Side-chain choices in a minibinder against eukaryotic translation elongation factor 1 epsilon-1

Our target was eukaryotic translation elongation factor 1 epsilon-1, also called AIMP3, a component of the multi-tRNA synthetase complex. The site was a largely helical surface with a loop at one edge.

The target sequence: MAAAAELRLLEKSLGLKPGNKYSAQGERQIPVLQTNNGPSLMGLSTIATHLVKQASKEHLLGSTAEEKAMVQQWLEFRVTRVDGHSSKEDTQTLLKDLNSYLEDKVYLAGHNITLADILLYYGLHRFIVDLTVQEKEKYLNVSRWFCHIQHYPDIRQHLSSIVFIKNRLYANSH

The starting binder, 63 residues long: QSLSFLPLFLRFMRRFEEAVRAAEEAGVPDSDDEAARFEYEQAREVHEAFQEAYAQYLERQRQ

The two are predicted to dock like this:
């Protein structure tokens, strides 16, 4: 997904009015937000944080200091692990690590949805929607988490969904 | 909840501390550059969150 298209999805999920102007800079196509009154903001993490504050939804950045630190670590994970590499081996390692982390968790940071969940959902969408049934079962916790986030109507929007049936064989297939 | 991977956490905390210090030494808080001021304020907030989380971790270790 192009960074500008993702940021427009984020704006809508946050309840912001359309009107922000995005461009991409450099060979890595780093997103840039053009502000009306000043210089541009550069980078997915910086722009997403700005949008969260613009929407007055700062709780999405975490409620406690520990949650805020965890959200920032997940934003770094998004930029370095998800956006930085696309080899099949990198993707498998990424999904394995994420699956292990999610074993006992509903959300990436704490007990509520945060910007970490939203940006990881958008960043992983291209990988998860193409998983086979066997792969979704292999990454059981990722599949459960992704399916949970996709049921937020303001987050998924027009994006394709996955089918993951939690109450069937997944608990017994280990 | 425990801190995720303490060595990685400490690297992030140090990175944000260095970014905040460098921006202050460059005069960013008082500059006319609105984007730089915004990025500085974000880095400060993140660094404070890391410091607080680390302090809470150390307090738990004493018990």
């Amino acid at each position: 997904m192009a960074a500008a298209a993702e940021l427009r999805l984020l704006e809508k999920s946050l309840g912001l009015k359309p009107g922000n102007k995005y461009s991409a800079q450099g060979e890595r196509q780093i997103p840039v937000l053009q502000t009306n009154n000043g210089p541009s903001l550069m980078g997915l993490s910086t722009i997403a944080t700005h949008l969260v504050k613009q929407a007055s939804k700062e709780h999405l950045l975490g409620s406690t200091a520990e949650e805020k630190a965890m959200v920032q670590q997940w934003l770094e994970f998004r930029v370095t692990r998800v956006d930085g590499h696309s080899s099949k081996e990198d993707t498998q390692t990424l999904l394995k690590d994420l699956n292990s982390y999610l074993e006992d968790k509903v959300y990436l940071a704490g007990h509520n949805i945060t910007l970490a969940d939203i940006l990881l959902y958008y960043g992983l969408h291209r990988f998860i929607v193409d998983l086979t049934v066997q792969e979704k079962e292999k990454y059981l916790n990722v599949s459960r988490w992704f399916c949970h986030i996709q049921h937020y109507p303001d987050i998924r929007q027009h994006l394709s969904s996955i089918v993951f049936i939690k109450n069937r064989l997944y608990a017994n297939s280990h | 909840q425990s801190l995720s991977f303490l060595p990685l956490f400490l690297r992030f905390m140090r990175r944000f501390e260095e970014a905040v210090r460098a921006a202050e030494e460059a005069g960013v808080p008082d500059s006319d550059d609105e984007a730089a001021r915004f990025e500085y304020e974000q880095a400060r907030e993140v660094h404070e969150a890391f410091q607080e989380a680390y302090a809470q971790y150390l307090e738990r270790q004493r018990q």

The binder's second helix ran from the target's loop at Pro39, past Lys53, to the stretch between Ala65 and Gln73. Its first helix met the target's Gln73 and Glu76. Keep in mind that every structure and outcome here was computed, and none was measured.

1. We began with D33S, in the loop between the binder's helices, where Asp33 only grazed the target's Pro39. The design ranked about the same, so the starting sequence remained the working design. Serine grazed the same proline, suggesting that the charge here mattered little.

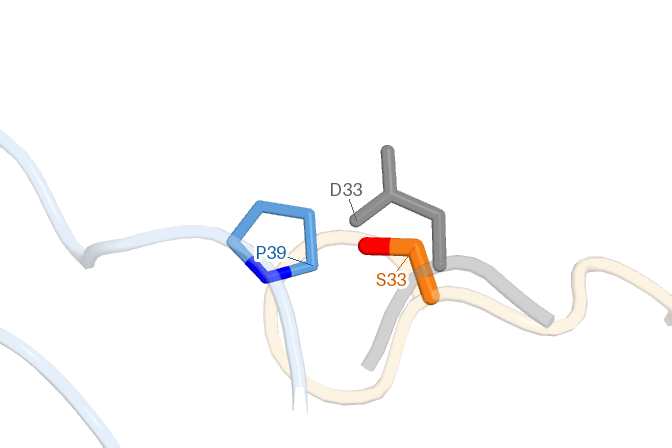
D33S near the target's Pro39, with the old side chain in gray, the new one in orange and target residues in blue. Only one of the repeated predictions is pictured each time, with dashes for its possible hydrogen bonds; only those that persist from model to model count as bonds in the text.

2. Next came E45Y and E52Y, both on the second helix. Glu45 had formed a salt bridge with the target's Lys53, close to the like-charged Glu58, while Glu52 had rested on the target's Ala65. Predicted affinity was lower, and neither substitution was kept. No reliable pose emerged. Tyrosine cannot form that salt bridge, but either change could have been responsible.

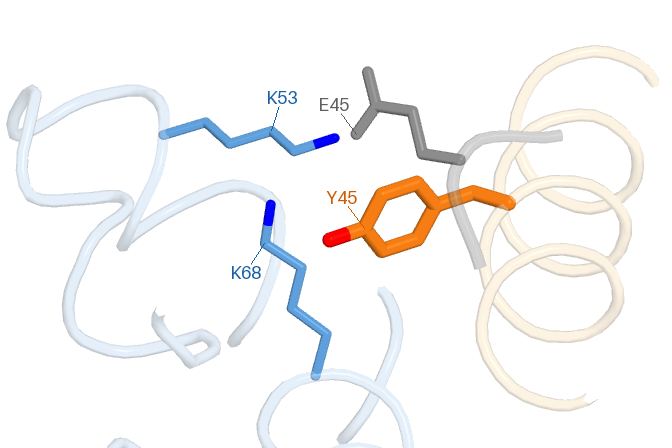
E45Y with the target's Lys53 and Lys68.

3. Farther along that helix, A53M replaced an alanine lying against the target's Ala65 and Glu66. This design was a poorer predicted binder, so alanine stayed. The model could not place the variant with confidence. Perhaps the helices approached too closely here to admit a long methionine.

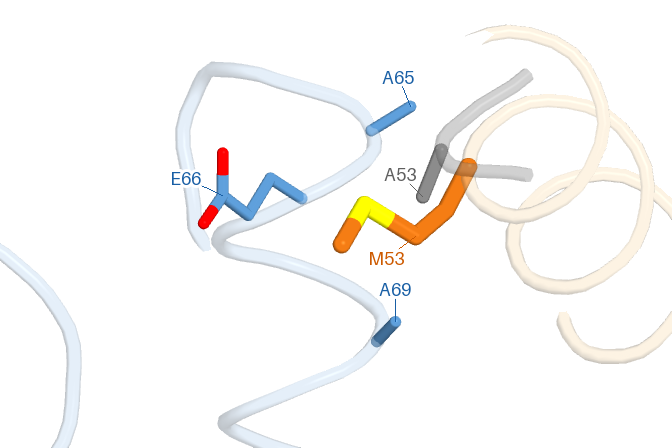
A53M beside the target's Ala65, Glu66 and Ala69.

4. On the first helix, R15K exchanged one positive residue for another where Arg15 had paired with the target's Glu76. Predicted affinity was essentially unchanged, and the working design kept arginine. Lysine preserved the salt bridge, so either side chain apparently sufficed. The binder's Gln1 and Phe5 also reached the target's Glu66 and Tyr101, respectively, without evident benefit.

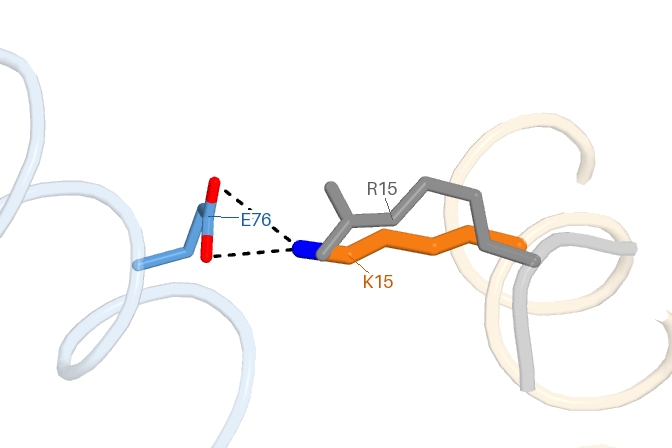
R15K opposite the target's Glu76.

5. Q42L took us to the middle of the second helix, where Gln42 had touched the target's Thr49 and Lys53 and hydrogen-bonded to the latter. The design ranked higher and became the working design. Leu42 retained only the Thr49 contact, while the binder's Leu3 shifted from the target's Glu66 to Trp74 and Phe77. Notice that the hydrogen bond was dispensable. Nonpolar packing against threonine's methyl group may have been worth more.

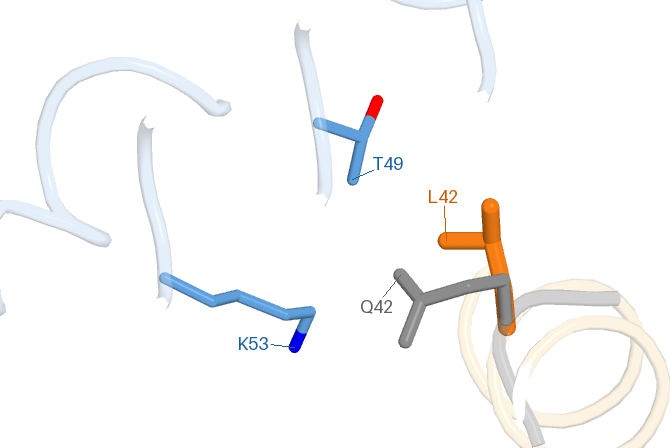
Q42L with the target's Thr49 and Lys53.

6. The next design combined D33S with V46L. Asp33 had brushed the target's Pro39, and Val46, on the second helix, had leaned on the target's Gln72. The pair was predicted to stabilize the complex, and both were carried forward. Ser33 skimmed the target's loop from Asn37 to Pro39, and Leu46 stayed on Gln72. The binder's Phe9 took over from Phe50 against the target's Gln73, and Leu3 lost its recent contacts. Since D33S alone had made no difference earlier, leucine was the likelier contributor, perhaps through its longer reach and stronger preference for helices.

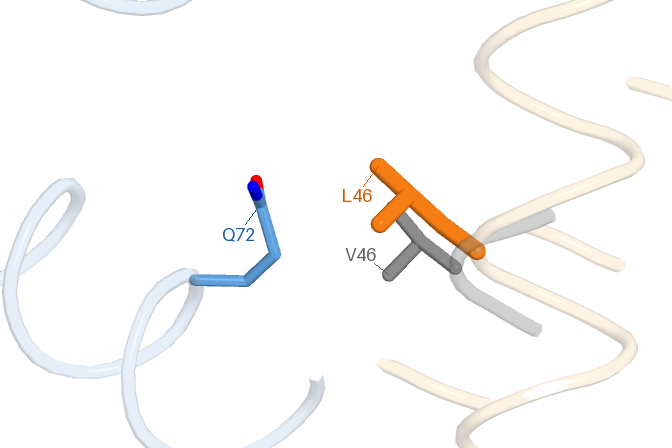
V46L against the target's Gln72.

7. E52Y then appeared alone, replacing the glutamate that lay against the target's Ala65. Predicted affinity was far lower, and Glu52 was retained. Tyrosine still touched Ala65, so the contacts did not explain the drop. A bulky ring may simply have suited this spot less than a flexible, charged side chain.

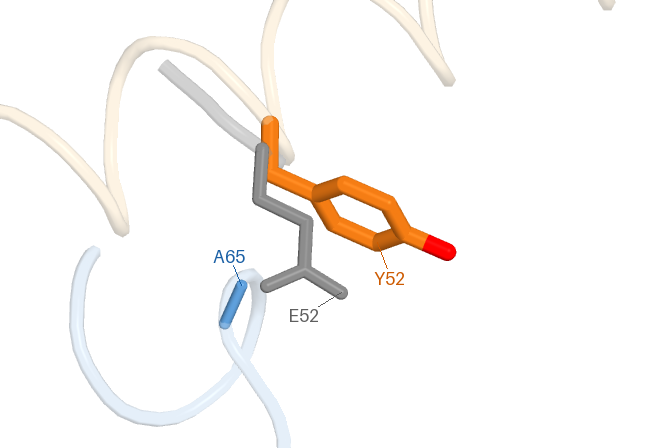
E52Y next to the target's Ala65.

8. F38W enlarged a second-helix ring that had nestled among the target's Leu41, Thr46, His50 and Lys53. By the model, this design was much less likely to bind, and it was set aside. Without a dependable pose, we could only infer that tryptophan was too large for a hollow that accommodated phenylalanine.

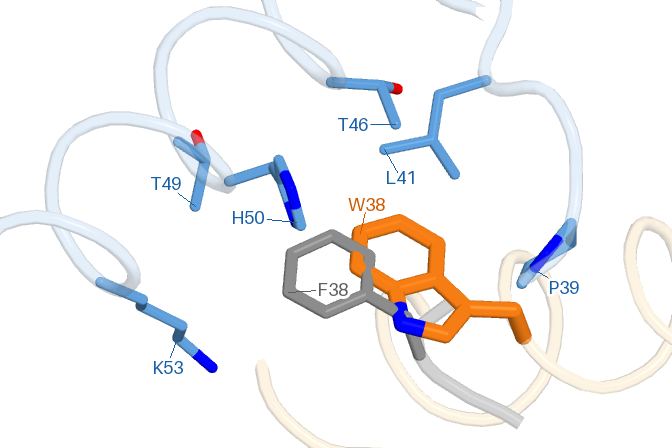
F38W among the target's Pro39, Leu41, Thr46, Thr49, His50 and Lys53.

9. In the same region, A35W came together with F38S. Ala35 had sat against the target's Pro39 and Leu41, and Phe38 in the hollow just described. The design ranked far lower, and both substitutions were dropped. Its binding geometry was uncertain. Serine may have left the hollow empty, tryptophan may have crowded the target's loop, or both.

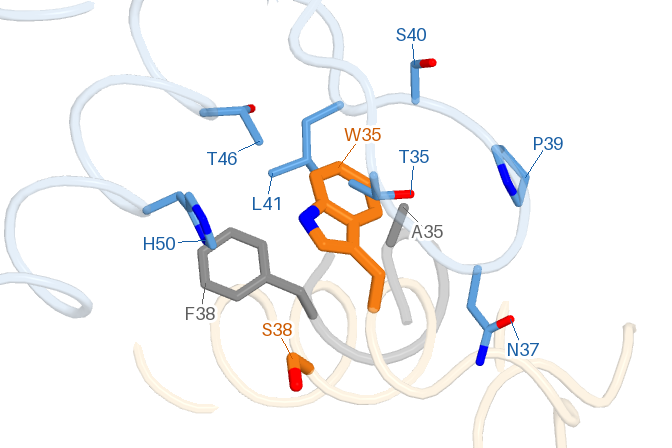
A35W and F38S laid onto the earlier design's pose, with target residues including Pro39, Leu41, Thr46 and His50.

10. L46Q put a polar amide where Leu46 had pressed against the target's Gln72. The substitution was predicted to destabilize the complex, so leucine remained. Yet Gln46 kept that contact and added a hydrogen bond to Gln72, and the binder's Phe50 regained the target's Gln73. The new bond probably failed to repay the cost of stripping water from the amide.

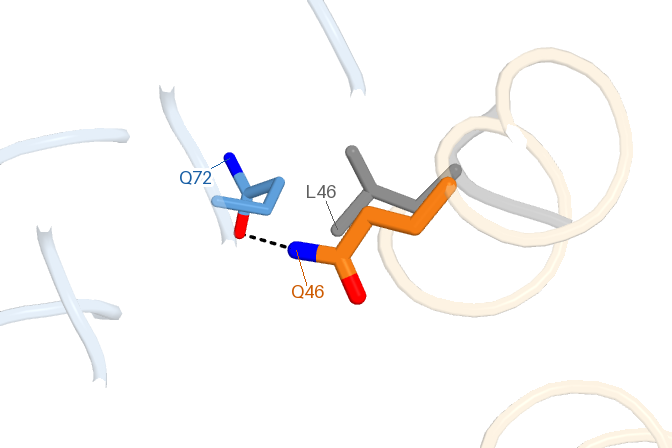
L46Q facing the target's Gln72.

11. E45Y and L46I changed two neighbors: Glu45, paired with the target's Lys53, and Leu46, resting on its Gln72. The result was a poorer predicted binder, and the working design stood. Tyr45 lay against the target's Leu61 and Lys68, while Ile46 still met Gln72. The binder's Leu42 added the target's Thr46, and Phe50 traded Gln72 for Gln73. Either the missing salt bridge or isoleucine's branching near the backbone could have been the cause.

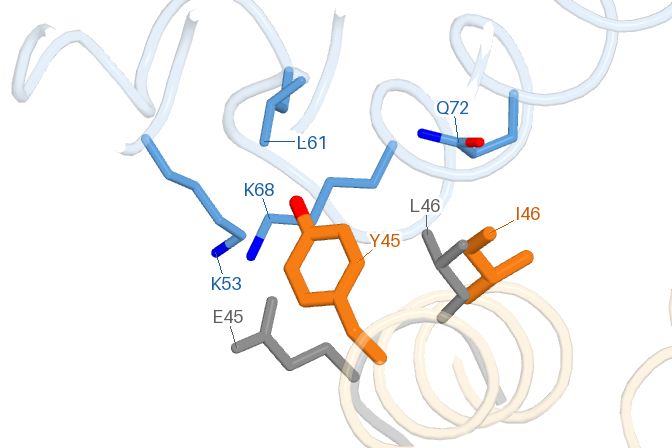
E45Y and L46I with the target's Lys53, Leu61, Lys68 and Gln72.

12. Near the binder's amino terminus, F5N replaced a loop phenylalanine that had only glancing contact with the target's Gln73. Predicted affinity was higher, and this became the working design. Asn5 made no consistent contact with the target. The binder's Ser2 met the target's Met70, and Phe9 left Gln73. These shifts offered no clear explanation, though a polar residue may have suited an exposed loop better than an underused hydrophobic ring.

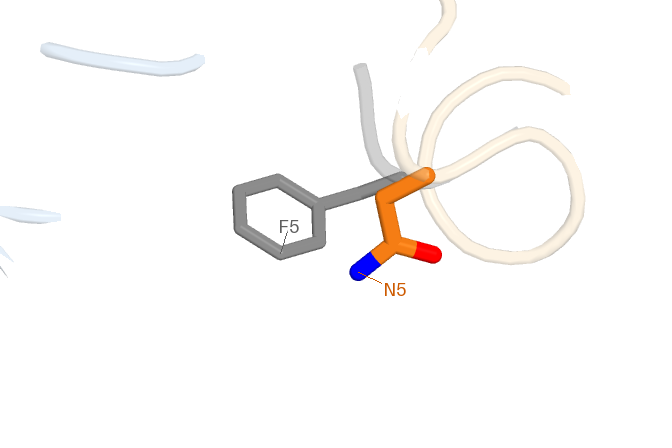
F5N, with no target residue near enough to be drawn.

13. Back on the second helix, F50G removed a ring that had spanned the target's Ala69, Gln72 and Gln73. The substitution was predicted to destabilize the complex severely and was not kept. The model settled on no trustworthy arrangement. Glycine presumably both gave up a broad packing surface and loosened the helix.

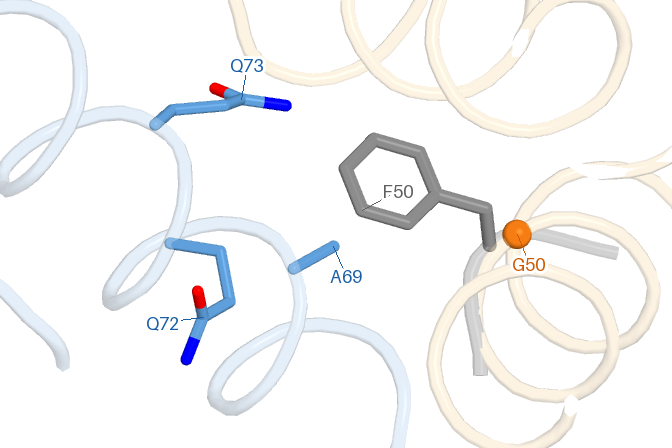
F50G with the target's Ala69, Gln72 and Gln73.

14. A53S added just a hydroxyl to the alanine facing the target's Ala65 and Glu66. The design ranked far lower, and Ala53 again stayed. There was no reliable pose to inspect. Taken with the methionine result, this suggested a snug spot needing a residue both small and nonpolar, although serine's weaker helix preference may also have counted.

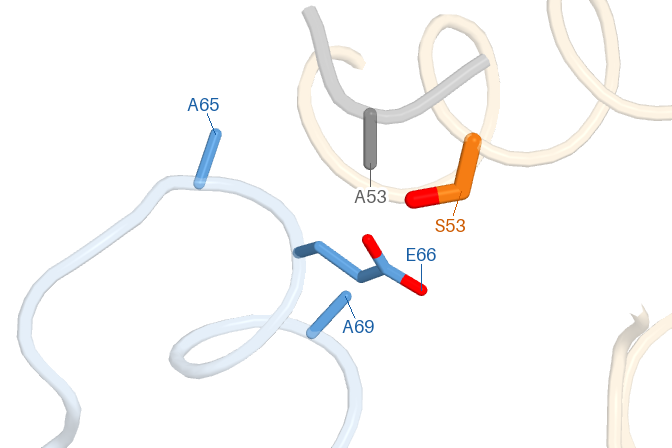
A53S beside the target's Ala65, Glu66 and Ala69.

15. E45G took away the side chain that had bridged to the target's Lys53 while lying near its Glu58. This was a much poorer predicted binder, so glutamate was retained. Gly45 had no lasting contact with the target, and the binder's Ser33 and Ala35 lost their packing against the target's Pro39 and Leu41, respectively. The salt bridge likely outweighed the nearby repulsion, consistent with both E45Y designs, but glycine's flexibility could have added to the cost.

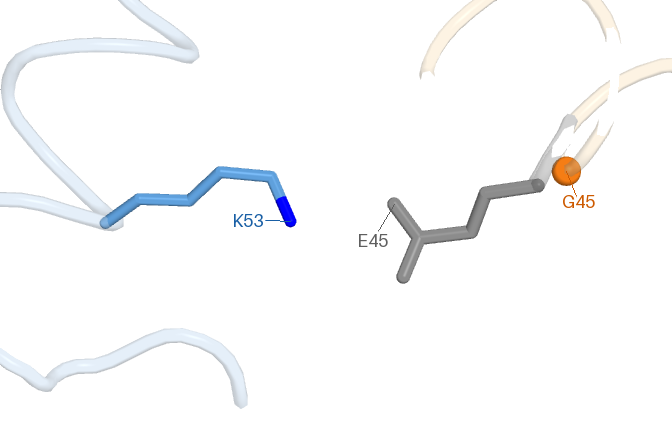
E45G opposite the target's Lys53.

16. F12I and E39V changed one residue on each helix. Phe12 had lain across the target's Gln73 and Glu76, and Glu39 against its Leu41. By the model, the design was more likely to bind, and both substitutions were kept. Ile12 held the same partners, while Val39 only brushed the target's Leu41 and Thr46. The binder's Leu8 and Phe9 gained contact with Gln73, and Ser2 left the target's Met70. A smaller residue may have let the first helix settle closer, or losing a charge beside Leu41 may have helped, but neither substitution was tried alone.

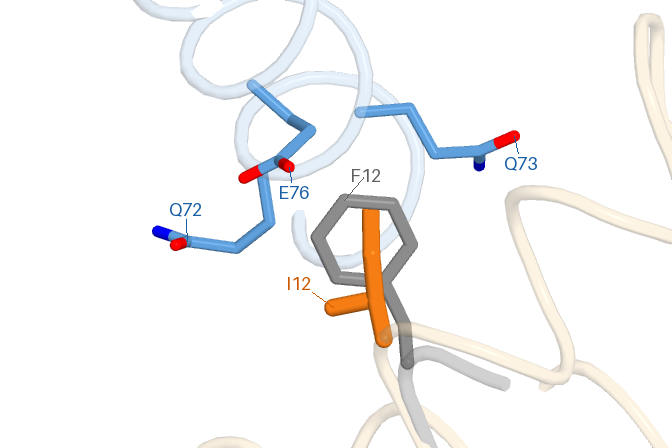
F12I with the target's Gln72, Gln73 and Glu76.

That design was the best overall and ranked far higher than the start, with a confidently predicted interface. It carried F5N, F12I, D33S, E39V, Q42L and V46L.

Its sequence: QSLSNLPLFLRIMRRFEEAVRAAEEAGVPDSDSEAARFVYELARELHEAFQEAYAQYLERQRQ

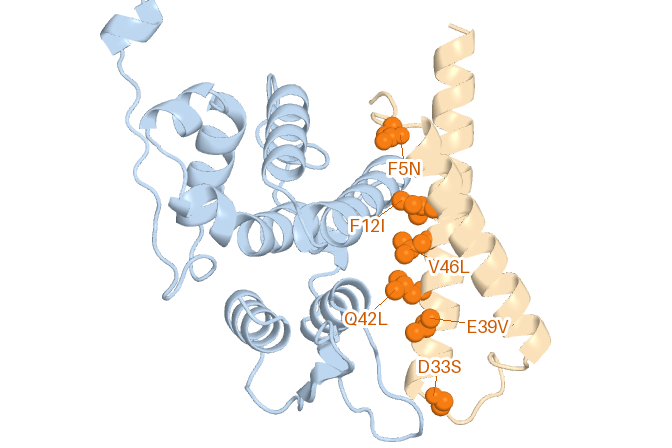
The whole final complex, with the target in pale blue, the binder in pale orange and the side chains that differ from the start as orange spheres.

So what did this target want from a binder? The predictions favored a nonpolar stripe along the second helix: Phe38 among the target's Leu41, Thr46, His50 and Lys53, Leu42 on its Thr49, Leu46 on its Gln72, Phe50 over its Ala69 and Gln72, and a small Ala53 against its Ala65 and Glu66. Alongside, the binder's Leu8, Phe9 and Ile12 gathered around the target's Gln73.

Complementary charges flanked that stripe. The predictions favored the binder's Glu45 opposite the target's Lys53 and accepted arginine or lysine at position 15 opposite Glu76. The binder's Arg60 also paired with the target's Glu66, though it was never varied. Glutamate was preferred to tyrosine at binder position 52, and asparagine to phenylalanine at position 5.

Finally, the predictions argued against a larger ring at binder position 38, added bulk or polarity at 53, and glycine at 45 or 50. At 42 and 46 they favored leucine over glutamine, even though glutamine offered a hydrogen bond in both places.